Mutational analysis of a nanobody designed against a putative quinol monooxygenase

The target was a putative quinol monooxygenase from Alphaproteobacteria, possibly a single domain of the full protein. The site comprised a helical surface and the edge of a neighbouring β-strand, with a hydrophobic patch between them. The binder was a 112-residue nanobody, numbered here sequentially along its chain rather than by an antibody scheme. All structures and outcomes were computed predictions, and binding was never measured.

Target sequence: MFAVTVTFQVDPSQITPFKAAMRINAQSTLTQEEGCRQFDVCTTPERPSEVFLYEIYDNEAAFKSHMTTSHFEAFGQATKGMVISKDVKLFSEVQR

Starting nanobody: EVQLVESGGGLVQAGGSLRLSCVASGIIRSNDLLAWYRQPPGNERDWVATIQGGSPSYADSVKGRFTVSRDNAKNTLYLQMNSLEPEDTATYYCWDYFRMIWGQGTLVTVSS

In the starting model, CDR3 residues W95, Y97 and M100 covered the patch around target M67 and F72. Framework residues Y37, W47 and W102 lay along the helical stretch from target E60 to T68, while CDR2 supplied hydrogen bonds. Each mutant was made from the best design so far, termed the incumbent, and compared with it.

Mutant 1. Q52E in CDR2 was combined with F98W in CDR3. Q52 had formed a hydrogen bond with the backbone of target V88, and F98 had rested against target S85 and K86. The mutant ranked worse and was discarded. The nanobody adopted a different pose, with E52 forming a salt bridge to target R23 and W98 contacting target I24 and Q27. These contacts apparently did not compensate for leaving the strand edge, although neither mutation could be blamed individually.

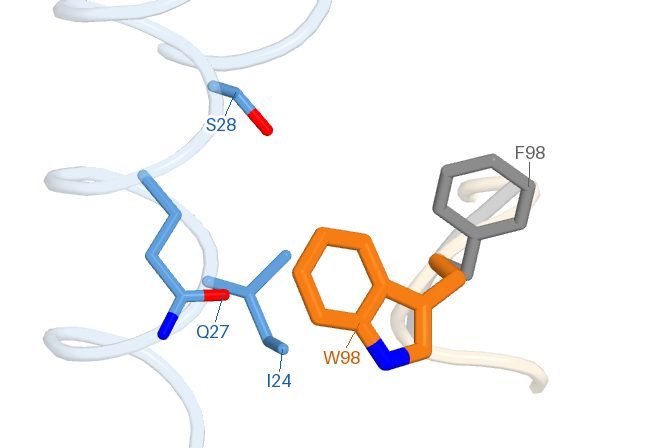
F98W is shown near target I24, Q27 and S28, with the old binder laid onto the new pose (old side chain gray, new side chain orange, target residues blue). These views use one predicted model apiece and draw its polar contacts as dashes; the text follows the consensus of the predictions, so the two can differ.

Mutant 2. T50D and S57G altered two CDR2 residues. T50 had both touched and hydrogen-bonded to target K64, and S57 had hydrogen-bonded to target E60. Binding was predicted to be weaker, so the starting design remained the incumbent. D50 formed a salt bridge with K64 but sat close to the like-charged E60. G57 made no stable contact, and binder W47 lost its contact with target A61. Charge repulsion, the missing serine hydroxyl or both may have outweighed the salt bridge.

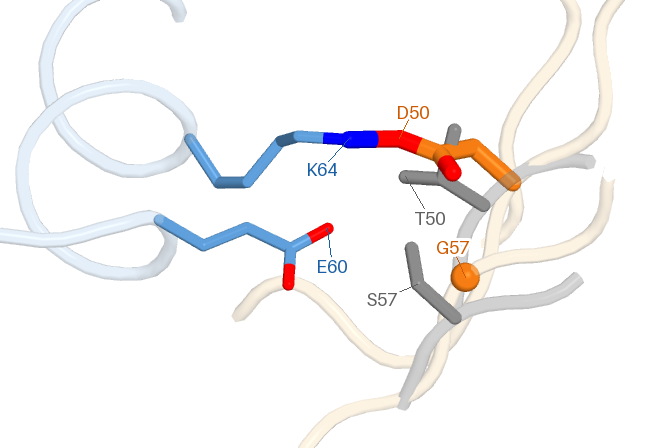
T50D and S57G are shown with target E60 and K64.

Mutant 3. R29S replaced a CDR1 arginine that only grazed target K86, and M100H replaced a CDR3 methionine lying against target F72, F75 and G76. The pair ranked better, and both mutations were carried forward. S29 had no steady partner. H100 stayed against F72 and G76 and added a hydrogen bond to the F72 backbone, while binder N31 gained one to target D87. Histidine may suit this position because its ring can both cover surface and make polar contacts, but its effect was not separated from that of R29S.

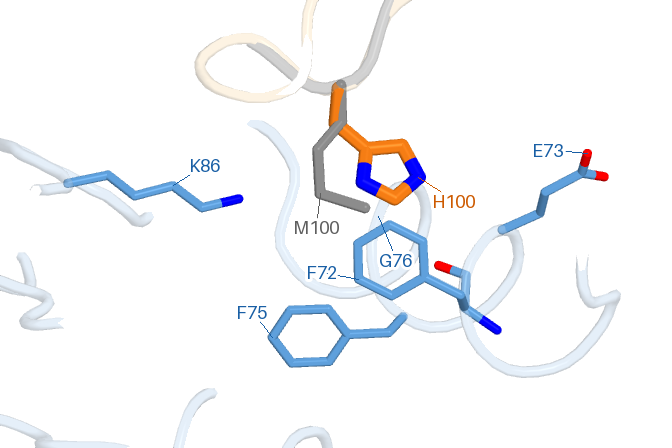
M100H is shown with target F72, E73, F75 and G76.

Mutant 4. S57G was made alone, removing the side chain that hydrogen-bonded to target E60. It ranked far worse than the incumbent and was rejected. The nanobody could no longer be placed reliably, so no new contacts could be assigned. The serine therefore appeared important, probably through its bond to the carboxylate, although glycine may also have loosened the local backbone.

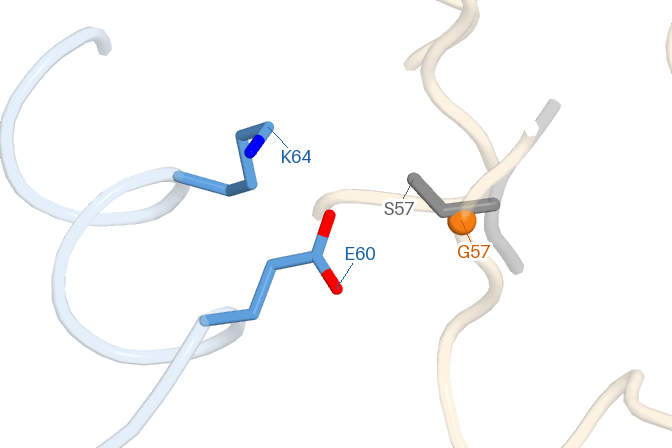
S57G is shown with target E60 and K64.

Mutant 5. W95E and H100S were introduced in CDR3. W95 had covered target M67 and F72, while H100 had contacted target F72 and G76 and bonded to the F72 backbone. Predicted binding was much weaker, and the incumbent stood. No dependable arrangement of the complex emerged. Removing two rings from the hydrophobic patch and placing a carboxylate beside it was a plausible cause, since burying an unpaired charge is costly.

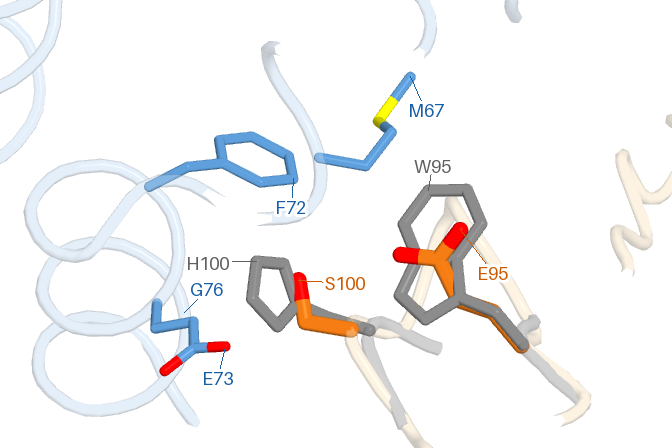
W95E and H100S are shown near target M67, F72, E73 and G76, with the mutant laid onto the earlier design's pose.

Mutant 6. S30E changed a CDR1 residue with no stable target contact, and F98N changed the CDR3 phenylalanine that leaned on target K86. This mutant ranked far better and became the incumbent. E30 also lacked a steady partner, whereas N98 hydrogen-bonded to the K86 backbone and binder Y97 gained contact with target F63. The bonds from binder N31 to target D87 and from binder H100 to the target F72 backbone were lost. An amide is well suited to the exposed backbone of a strand edge, which made F98N the likelier contributor, though a longer-range effect of S30E was not excluded.

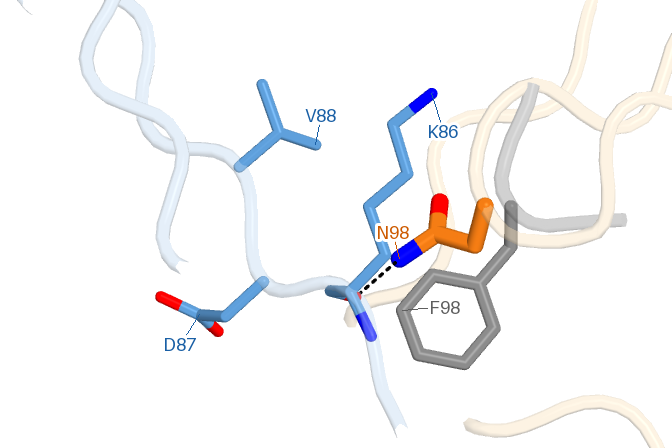
F98N is shown with target K86, D87 and V88.

Mutant 7. S57Y substituted tyrosine for the CDR2 serine that hydrogen-bonded to target E60. The mutant was predicted to bind much more weakly and was not kept. Y57 lay against E60 without the hydrogen bond, and binder W47 lost contact with target A61. Tyrosine also carries a hydroxyl, but probably holds it too far from the backbone to serve the same role. Together with S57G, this suggested a need for a short hydrogen-bond donor.

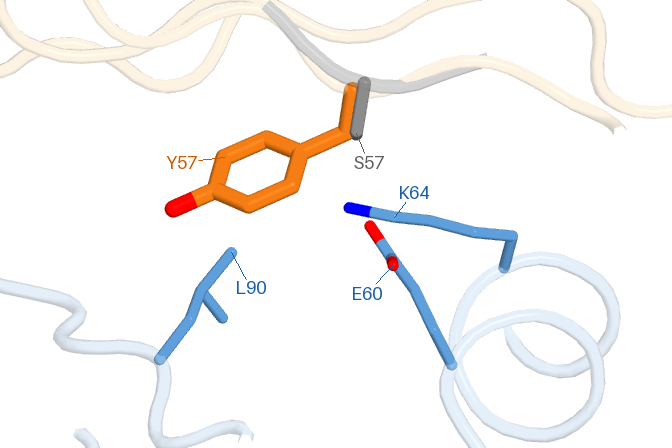
S57Y is shown with target E60, K64 and L90.

Mutant 8. T50S removed a methyl group from the CDR2 threonine that pressed against target K64 and hydrogen-bonded to it. The design ranked better, and S50 was carried forward. Serine kept the hydrogen bond without the additional packing, and binder L33 exchanged its contact with target V88 for one with target F63. The smaller side chain may have let this part of the nanobody settle more comfortably against the helix.

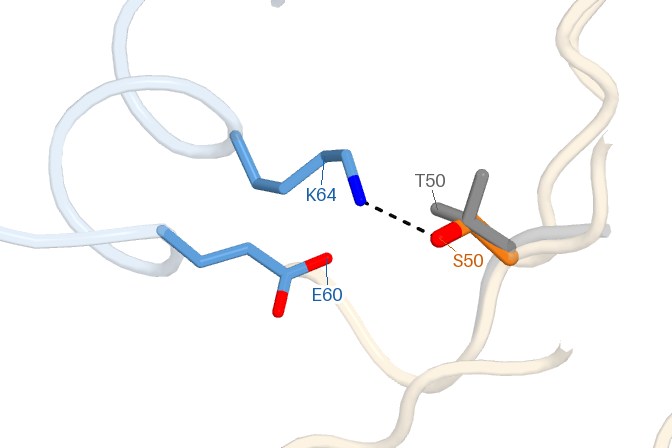
T50S is shown with target E60 and K64.

Mutant 9. L33P in CDR1 was paired with S50G in CDR2. L33 had contacted target F63 and L90, and S50 had hydrogen-bonded to target K64. The combination ranked far worse, leaving the incumbent in place. Its position on the target was too uncertain for contacts to be read. Proline may have distorted the backbone while removing a hydrophobic contact, and glycine offered no hydroxyl to K64; either could have been responsible.

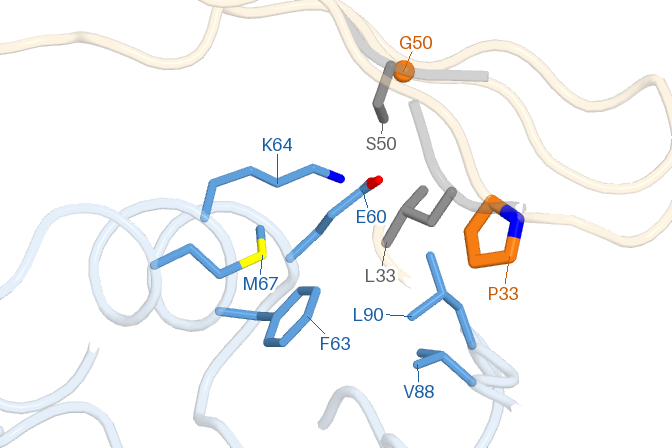
L33P and S50G are shown with target F63, K64, V88 and L90.

Mutant 10. Q52I replaced the CDR2 glutamine that hydrogen-bonded to the backbone of target V88. Predicted binding was essentially unchanged, and Q52 was retained. I52 only brushed target V88 and L90, while binder L33 gained contact with target K64. The glutamine's hydrogen bond thus seemed to contribute little, or else the small new contacts offset its loss.

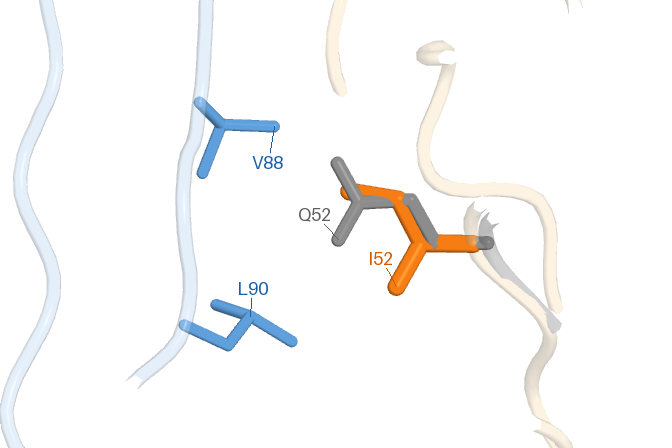
Q52I is shown with target V88 and L90.

Mutant 11. N98S shortened the CDR3 side chain that bonded to the backbone of target K86. It ranked worse and was set aside. S98 made only glancing contact with K86, and binder L33 no longer reached target F63. Serine was probably too short to reproduce the hydrogen bond. This supported a specific role for asparagine, beyond simply being smaller and more polar than the original phenylalanine.

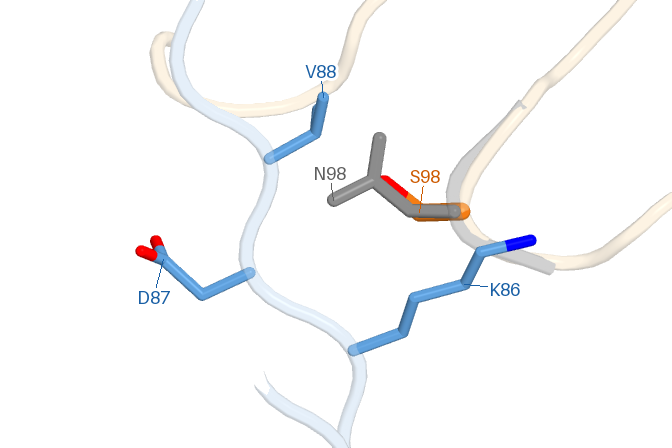
N98S is shown with target K86, D87 and V88.

Mutant 12. W95M and Y97D replaced two CDR3 aromatics. W95 had covered target M67 and F72; Y97 had contacted target F63, M67, F72, K86 and V88 and bonded to K86 through its own backbone. Weaker binding was predicted, and neither mutation was kept. M95 preserved the tryptophan's partners. D97 retained the backbone bond and formed a salt bridge with K86, but its packing was reduced to M67. Binder H100 lost a hydrogen bond to target E73 that was present in the incumbent, and binder W102 parted from target T68. The salt bridge apparently could not make up for the reduced aromatic coverage of the patch.

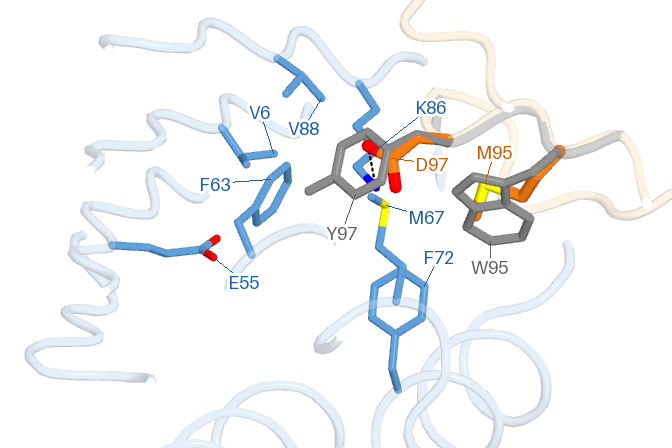
W95M and Y97D are shown with target F63, M67, F72, K86 and V88.

Mutant 13. S50T and H100M restored two starting residues. S50 had hydrogen-bonded to target K64, while H100 had lain against target F72 and G76 and bonded to target E73. The double reversion ranked far worse and was dropped. T50 again pressed on K64 while keeping its hydrogen bond, and binder L33 shifted from target F63 back to target V88. M100 contacted target F72, F75 and G76 but made no bond to E73. The loss exceeded the gain from T50S alone, suggesting that histidine mattered too, although position 100 was not isolated.

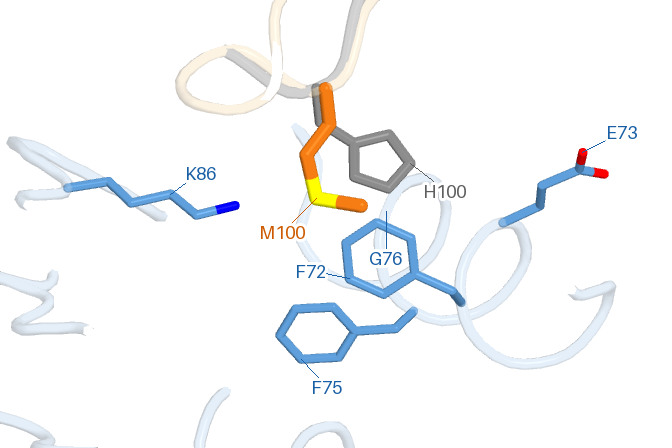
H100M is shown with target F72, E73, F75 and G76.

Mutant 14. S57Y was combined with Y97F. S57 had hydrogen-bonded to target E60, and Y97 had sat among target F63, M67, F72, K86 and V88. This design was predicted to bind far more weakly than the incumbent, which was retained. F97 kept all of the tyrosine's contacts and added target V6, whereas Y57 again touched E60 without bonding to it. Binder W47 and W102 lost contact with target A61 and T68, respectively. Because S57Y alone had caused a large loss, it probably sufficed here, leaving the effect of Y97F unresolved.

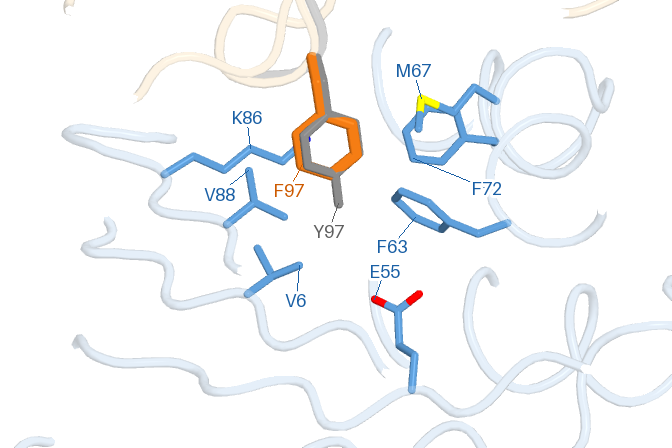
Y97F is shown with target V6, F63, M67, F72, K86 and V88.

Mutant 15. S50Y and H100Y placed tyrosines in CDR2 and CDR3. S50 had bonded to target K64, and H100 had contacted target F72 and G76 while bonding to target E73. The mutant ranked far worse and was discarded. The prediction did not settle on a reliable binding mode. Crowding at position 50 was a reasonable explanation, given that serine had outranked even threonine, but H100Y may also have contributed.

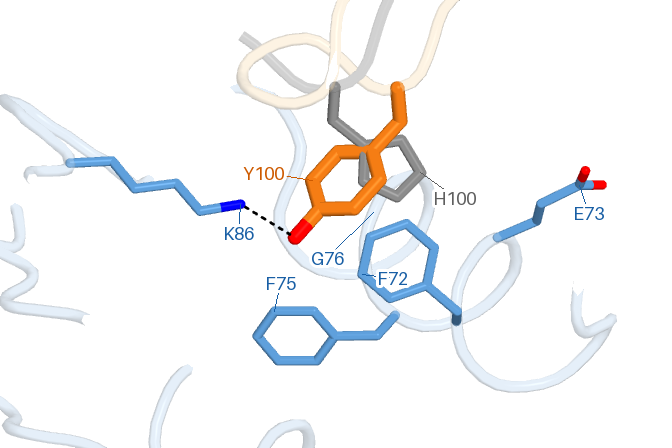
H100Y is shown with target F72, E73, F75 and G76.

Mutant 16. S50R put arginine in place of the CDR2 serine that hydrogen-bonded to target K64. Much weaker binding was predicted, and the incumbent was unchanged. R50 formed a salt bridge with target E60 but lay against the like-charged K64, and binder W47 lost contact with target A61. This mirrored the aspartate in mutant 2: with E60 and K64 side by side, either charge at position 50 met a repulsive neighbour as well as an attractive one. The bulk of arginine probably added to the penalty.

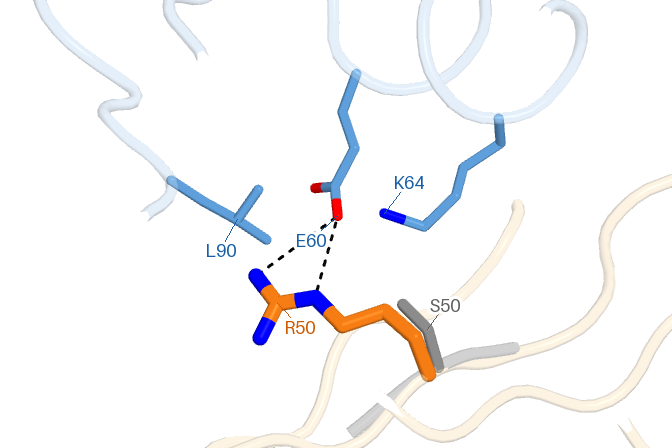
S50R is shown with target E60, K64 and L90.

The best design overall was mutant 8, which carried R29S, S30E, T50S, F98N and M100H. It ranked far better than the starting nanobody, and its interface was predicted with confidence.

Final nanobody: EVQLVESGGGLVQAGGSLRLSCVASGIISENDLLAWYRQPPGNERDWVASIQGGSPSYADSVKGRFTVSRDNAKNTLYLQMNSLEPEDTATYYCWDYNRHIWGQGTLVTVSS

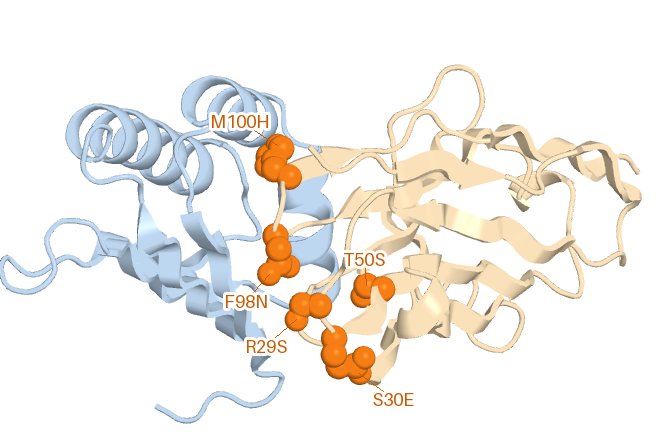
The whole final complex is shown with the target in pale blue, the binder in pale orange and the side chains that differ from the start as orange spheres.

The predictions favoured a binder with a hydrophobic centre bordered by uncharged hydrogen-bonding groups of suitable length. At the centre, the aromatic binder residues W95 and Y97 covered target M67 and F72, with Y97 also reaching target F63 and V88, while binder L33 contacted target F63 and L90. Framework residues Y37, R45, W47 and W102 lined the helical surface, but their requirements were not tested.

Around this centre, the clearest preferences were for serine at binder positions 50 and 57, facing target K64 and E60, and for asparagine at 98, reaching the backbone of target K86. Histidine at 100, beside target F72 and E73, also appeared favourable, although it was only changed alongside other residues. Position 52 tolerated isoleucine, and positions 29 and 30 made no steady contact. The predictions argued against bulk or glycine at 50 and 57, and against either charge at 50. With less certainty, because the mutations came in pairs, they also disfavoured proline at 33 and acidic residues at 95 or 97. New salt bridges were no guarantee of improvement, as every mutant that gained one ranked below its incumbent.